The binder covers a surface of a PD-(D/E)XK nuclease family protein from Cyanophyceae that includes an exposed strand edge, a hydrophobic pocket between helices and a stretch of aromatic side chains. Binding effects and structures alike come from computation, with no experimental measurement behind them.

Target: MQHAKPYWDSIEPVLQDIHEVRLVEGSVFHYDLSYAGRVDCVASYKGIPCVCDWKTADKPKGSVERLRDSPLQLAAYMGAVNQFYQEYGIHLRHALLVVAVPEMPAEVFWFEPDNMMIYWQQWERRVGEFWQRRGTMTPSSI

Starting binder: GVYMLTDKERVGVKKLNKLKKEIYSAFKKEKKKHPKKYDKEDEDEAAKRLLKRYAGKIKEISKLVSDEEIEAFLNQMTGLLKRRLRKFQRSR

Backbone model:
Amino acid sequence: MQHAKPYWDSIEPVLQDIHEVRLVEGSVFHYDLSYAGRVDCVASYKGIPCVCDWKTADKPKGSVERLRDSPLQLAAYMGAVNQFYQEYGIHLRHALLVVAVPEMPAEVFWFEPDNMMIYWQQWERRVGEFWQRRGTMTPSSI
Amino acid sequence: GVYMLTDKERVGVKKLNKLKKEIYSAFKKEKKKHPKKYDKEDEDEAAKRLLKRYAGKIKEISKLVSDEEIEAFLNQMTGLLKRRLRKFQRSR
């Protein structure tokens, strides 16, 4: 926190475009796939509902590939939020990942519905493999 | 981060999902029957009042899930109730 100001200055302009905050640092569940997570924020970015995640870095990431598993985590959060709210008319299709970089405008990654669908399919496969592995394991005798 | 639930937690989370629907149904019924009560009620107090009615059921389910999972349920349910109450009050 002692060095938070340069990161705050980096991200603050992006926060001006975030409205209708629905959840902050909230745990979410996907009941059917039996996973949980803690999402940084669910809100609207420039009027579009999305899951949001914030990160800090000393330098811009430069590409989605350098985000590693973050897009999969965003898809997991989005799926869980959607399942919780499916009967209440809320369905998220977008995700926002913001990287605060000192002395620079924050690096913004905006994921469109087609991107999120691809990441969701990858996440769903990983979850399926996890539960399938548990279902095929033979418990060792004690 | 994201994590997978245990088999016991899966049972508990399914019970939480069912309880969510029960609480929301009760909220809708009360709002329809007593709209003037909700016109001026503070959203935080309304959510606390409604969730307090289910404290016993929540306590029983808490035996199946982690404290973090109960906290998540309460936070999400509170957020849902407050959002719907604000929307109701704006339409009035």

Target residues are marked as such, and all others belong to the binder. Initially, Y3 and L5 pair their backbones with target A36 and S34, while V2 and M4 pack into the pocket. Helices 1 and 4 cover target F29, Y31, F84 and Y88. Each design modifies the reference, the best so far, and its changes are kept only if it ranks higher.

## Design 1

Y3H+F73Y ranks higher than the start and becomes the reference. On the strand, histidine preserves the backbone bond and packing with target A36. In helix 4, F73 only grazes the surface, whereas tyrosine packs against target Y31 and F84. That may explain the gain, though neither change is tested alone.

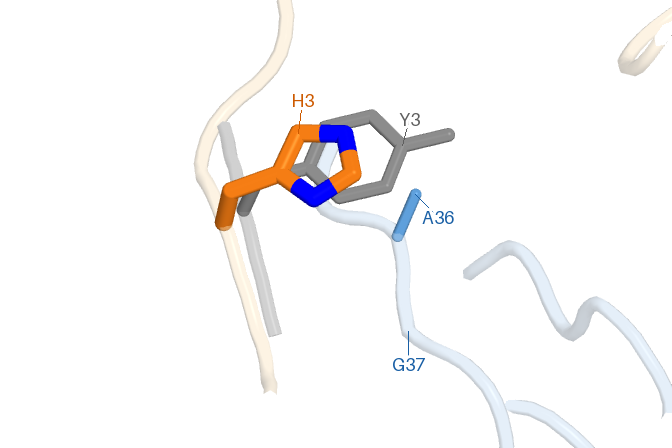
Y3H near target A36 and G37, with the old side chain gray, the new one orange and target residues blue. Throughout, dashed lines are the polar contacts of just the one model drawn; only those that persist from model to model count as bonds in the text.

## Design 2

With Q76Y, predicted affinity is much higher, making this the new reference. In helix 4, glutamine touches target F84 and hydrogen-bonds to target Y31. Tyrosine gives up that bond, packs among target F84, Y85, E87 and Y88, and hydrogen-bonds to the last two. A ring with a polar tip appears well suited to this aromatic, partly acidic patch.

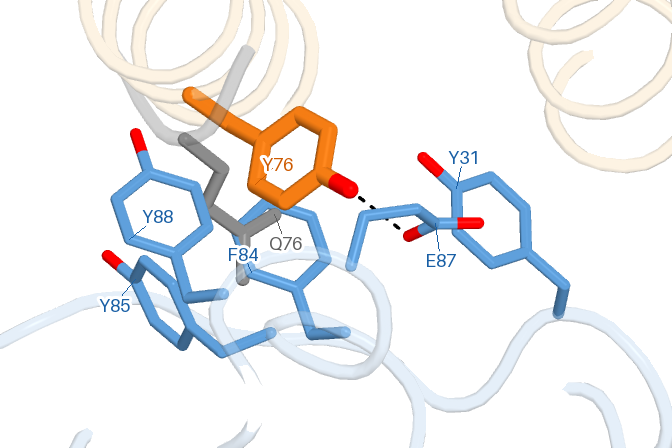
Q76Y with target Y31, F84, Y85, E87 and Y88.

## Design 3

L16N+K20Y, both in helix 1, ranks far lower. In the reference, L16 has little target contact and K20 forms a salt bridge with target E87. The variant cannot be placed reliably, so losing that charge pair or disturbing the helix are only possible explanations.

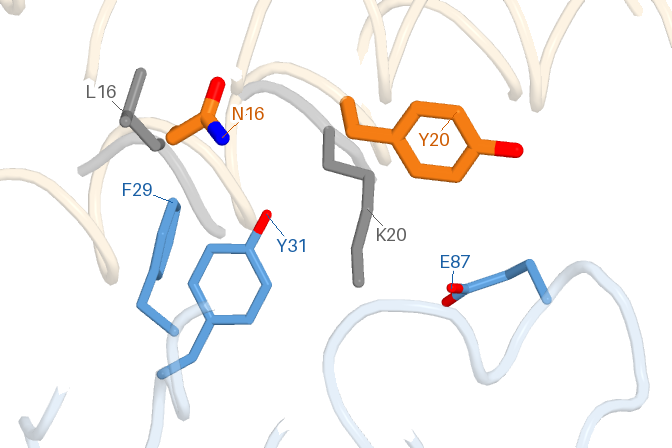
L16N+K20Y laid onto the reference pose, with target F29, Y31 and E87.

## Design 4

R84W alone lowers predicted affinity. Arginine in helix 4 hydrogen-bonds to the backbone of target E87, while tryptophan finds no stable contact. Y76 also stops packing against that glutamate. A long, flexible donor seems more useful here than a bulky ring.

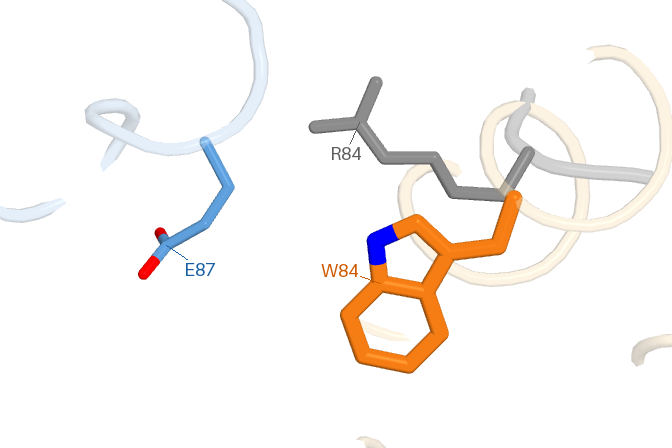
R84W beside target E87.

## Design 5

V2T+Y76L ranks much lower, and the binder shifts. The more polar threonine keeps target Y77 and W123 in the pocket but loses target Q73 and A76. Leucine touches target L23 and F84 without tyrosine's hydrogen bonds. Either loss could matter.

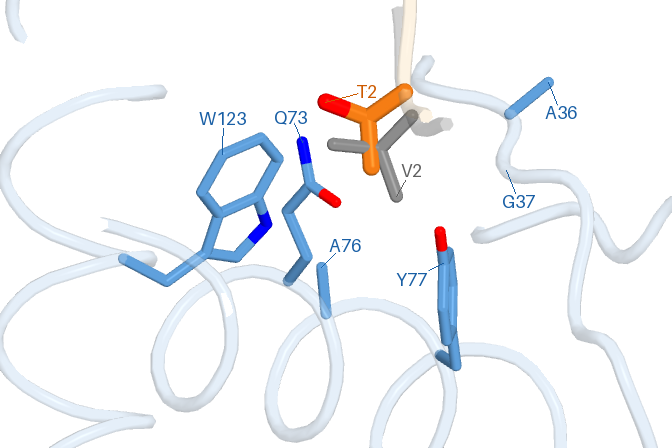
V2T among target Q73, A76, Y77 and W123.

## Design 6

Predicted affinity is lower for G1Q+A72M. The first residue trades a hydrogen bond to target Y77 for backbone pairing with target R38. Methionine in helix 4 extends packing from target S27 to target V28 and F29. Losses elsewhere, including R10's bond to target S34, may offset these additions.

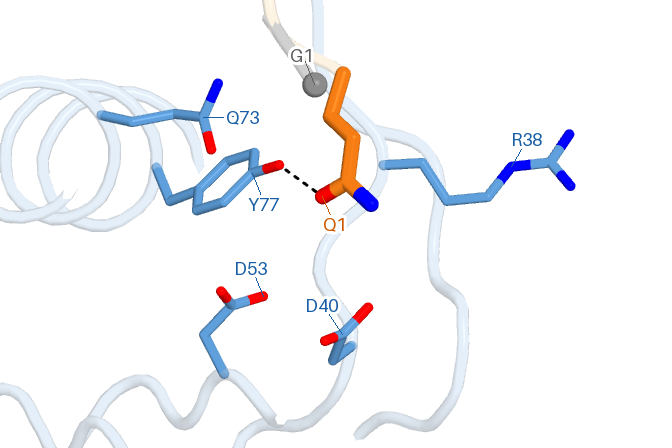
G1Q near target R38, Q73 and Y77.

## Design 7

D7E+Y76L gives much lower predicted affinity. Glutamate keeps the charge at the start of helix 1 but loses the salt bridge to target R134, suggesting that length matters. Leucine retains target F84 and Y85 but lacks tyrosine's contacts with target E87 and Y88.

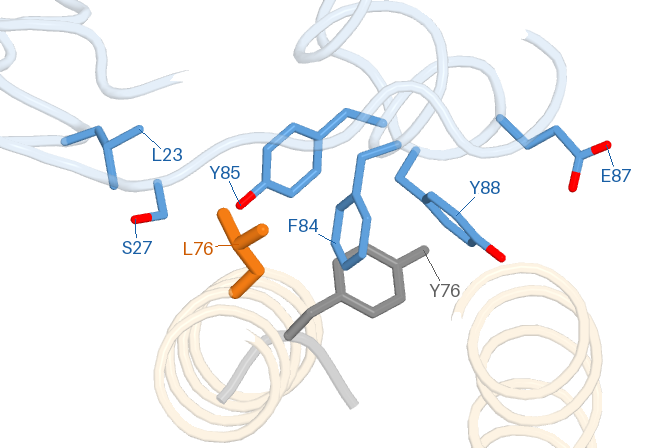
Y76L with target F84, Y85, E87 and Y88.

## Design 8

The pair G1H+K20F ranks far below the reference. Histidine adds backbone pairing with target R38, but phenylalanine replaces the salt bridge to target E87 with no lasting contact. Y76 loses its hydrogen bond there too, so neglecting that glutamate is a plausible cost.

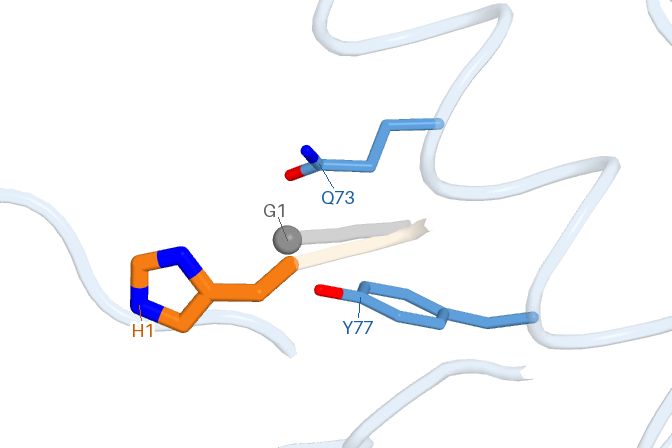
G1H beside target Q73 and Y77.

## Design 9

For A72K+R84E, predicted affinity is far lower. Lysine reaches beyond alanine to pack against target F29 and F84 and hydrogen-bond to target S27 and Y85. Glutamate, however, cannot donate arginine's bond to the backbone of target E87, and its negative charge may be unwelcome there.

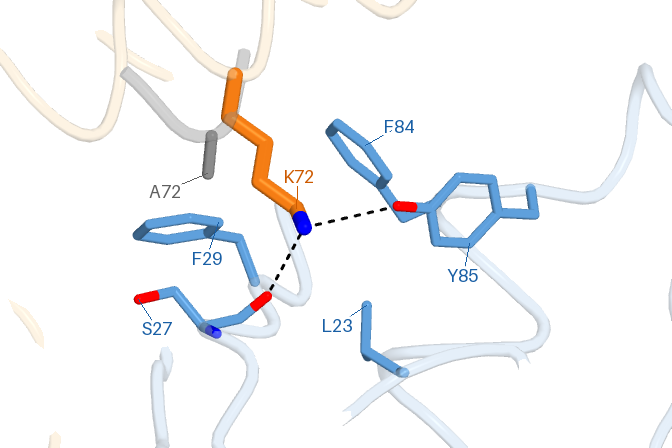
A72K among target S27, F29, F84 and Y85.

## Design 10

K20E+Y76F ranks much lower. Reversing the charge at position 20 exchanges the salt bridge with target E87 for a hydrogen bond to target Y88. Phenylalanine still packs against target F84 and Y85 but loses target E87 and Y88. Tyrosine's hydroxyl may matter, although this pair cannot isolate its contribution.

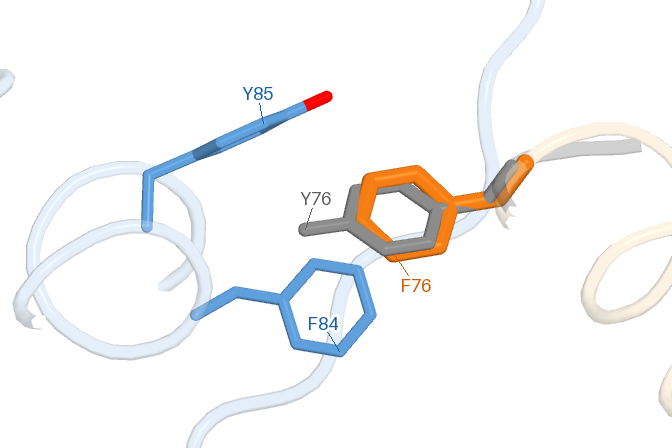
Y76F near target F84 and Y85, with the old binder laid onto the new pose.

## Design 11

H3Y+E69L has higher predicted affinity and becomes the reference. The restored tyrosine makes the same contacts with target A36 as histidine. Leucine in helix 4 lies against target F29, as glutamate does, and V13 and Y73 gain packing with target Y31. A nonpolar partner may suit target F29 better, but either change could be responsible.

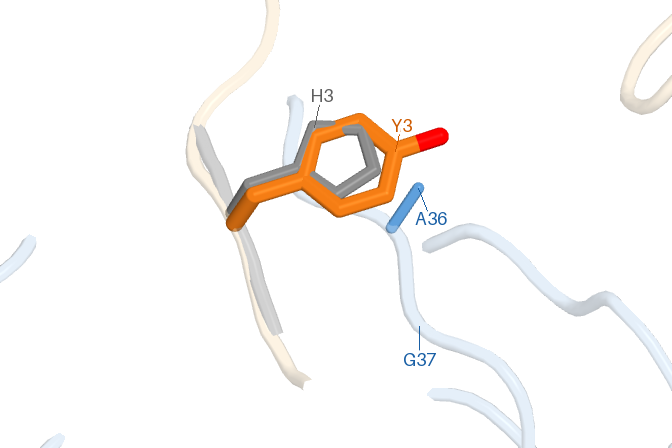
H3Y beside target A36 and G37.

## Design 12

Y3M+N17M ranks far lower. Methionine at position 3 keeps the backbone pairing with target A36 but loses the packing, while position 17 in helix 1 still touches target Y31. Y73 also loses target F29 and Y31, so looser packing is a possible cause.

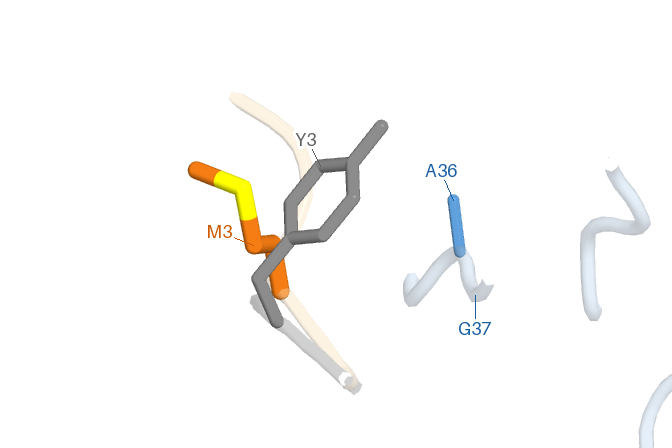
Y3M beside target A36 and G37.

## Design 13

Predicted affinity is much lower with R10T+Y76D. Threonine in helix 1 still bonds to target S34 but no longer reaches target W131. Aspartate retains only target F84 from tyrosine's patch and may repel target E87, whose salt bridge with K20 disappears.

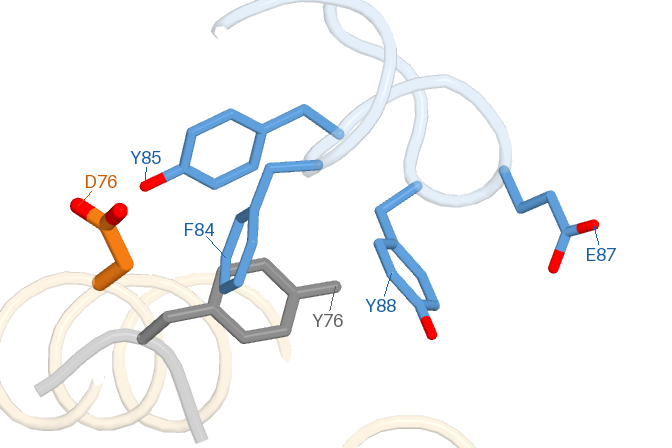
Y76D with target F84, Y85, E87 and Y88.

## Design 14

L5Y+A72H ranks much lower. Tyrosine in the loop after the strand adds hydrogen bonds to the backbone of target H30 and Y35. Position 72 leaves target S27 for target F29, Y31 and F84. V13 and Y73 lose target F29, perhaps through crowding, but the contacts do not clearly explain so large a drop.

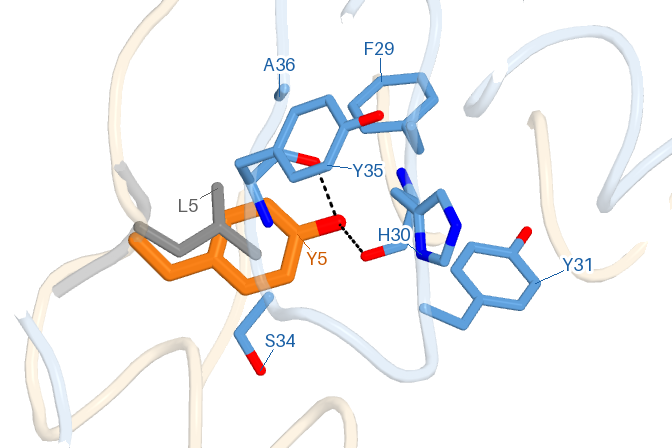
L5Y near target H30, S34, Y35 and A36.

## Design 15

With V13K+G79L, the design ranks lower. Lysine in helix 1 keeps valine's packing partners and adds hydrogen bonds to target Y31 and S34. Leucine in helix 4 packs against target Y88, which glycine hardly reaches. Y73's loss of target F29 and Y31 may outweigh these gains.

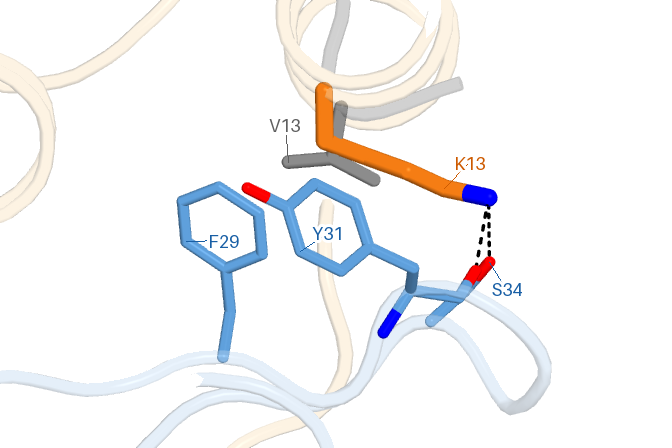
V13K among target F29, Y31 and S34.

## Design 16

K20T+L80Y lowers predicted affinity. Tyrosine in helix 4 reproduces leucine's contacts with target E87 and Y88. Threonine loses the salt bridge to target E87, and Y76 and R84 lose their bonds to it as well, again suggesting that this polar cluster matters.

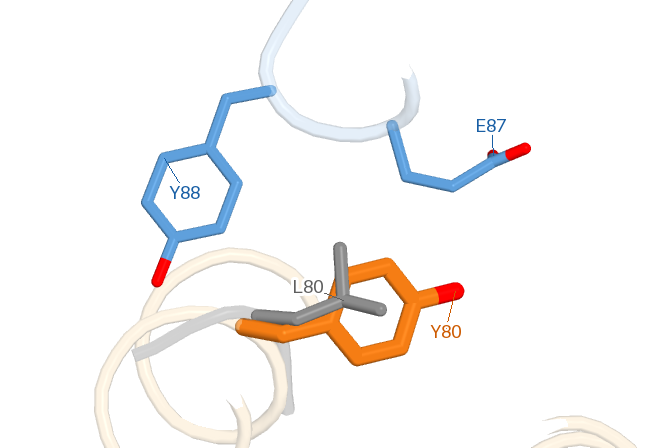
L80Y beside target E87 and Y88.

## Design 17

Y3L+Y76L ranks far lower. L3 stays paired with target A36 but no longer packs against it. L76 contacts target F29, F84 and Y85 while giving up target E87 and Y88. Hydrophobic bulk apparently fails to replace tyrosine at one or both sites.

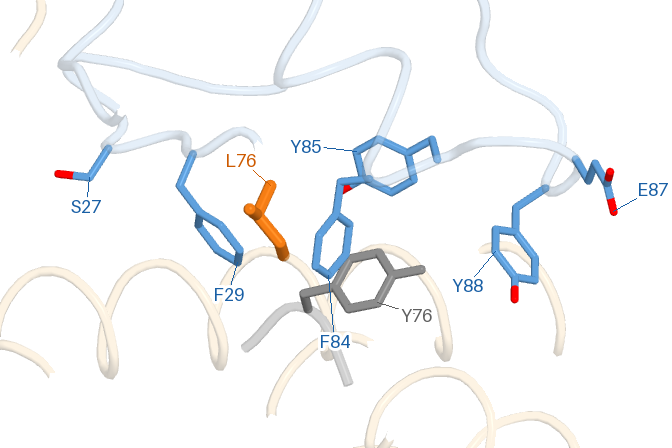
Y76L with target F29, F84, Y85, E87 and Y88.

## Design 18

Predicted affinity is far lower for V2R+R10L. Arginine gains a salt bridge to target D69 but loses valine's packing with target Y35, A76 and Y77, and approaches the positive target R126. L10 loses the bond to target S34 and packing with target W131. Both changes plausibly contribute.

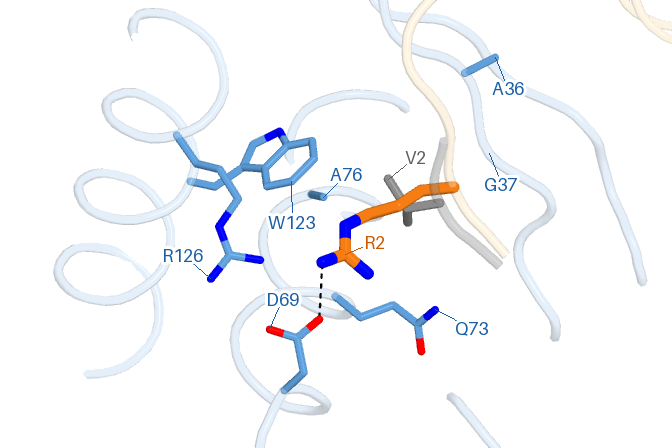
V2R among target D69, Q73, W123 and R126.

## What the predictions favor

Design 11 is the best overall and ranks far higher than the start. It carries E69L+F73Y+Q76Y, with position 3 back to tyrosine.

Final binder: GVYMLTDKERVGVKKLNKLKKEIYSAFKKEKKKHPKKYDKEDEDEAAKRLLKRYAGKIKEISKLVSDELIEAYLNYMTGLLKRRLRKFQRSR

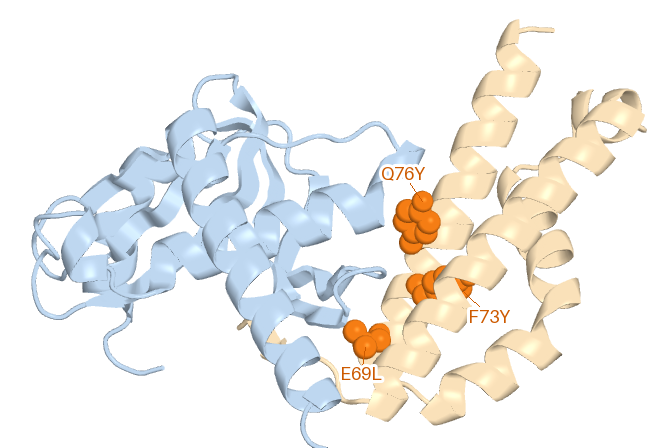
The final complex, with the target pale blue, the binder pale orange and the side chains of E69L+F73Y+Q76Y as orange spheres.

The clearest preference is for tyrosine at binder position 76, packing among target F84, Y85 and Y88 and bonding to target E87. Long, positive side chains at 20 and 84 engage that same glutamate. Only positions 76 and 84 are tested alone, so the other preferences are less certain.

Along the strand, the predictions favor a small hydrophobic residue at 2 and a ring at 3, with M4 in the pocket and L5 continuing the backbone pairing. They favor keeping D7 for target R134 and R10 for target S34 and W131. Around target F29 and Y31, they favor nonpolar V13 and L69 and aromatic Y73, with position 72 kept small.

They disfavor polar or charged residues at 2, replacing Y76, and removing the partners of target E87. Larger side chains that add contacts often rank lower when existing contacts are lost along the way.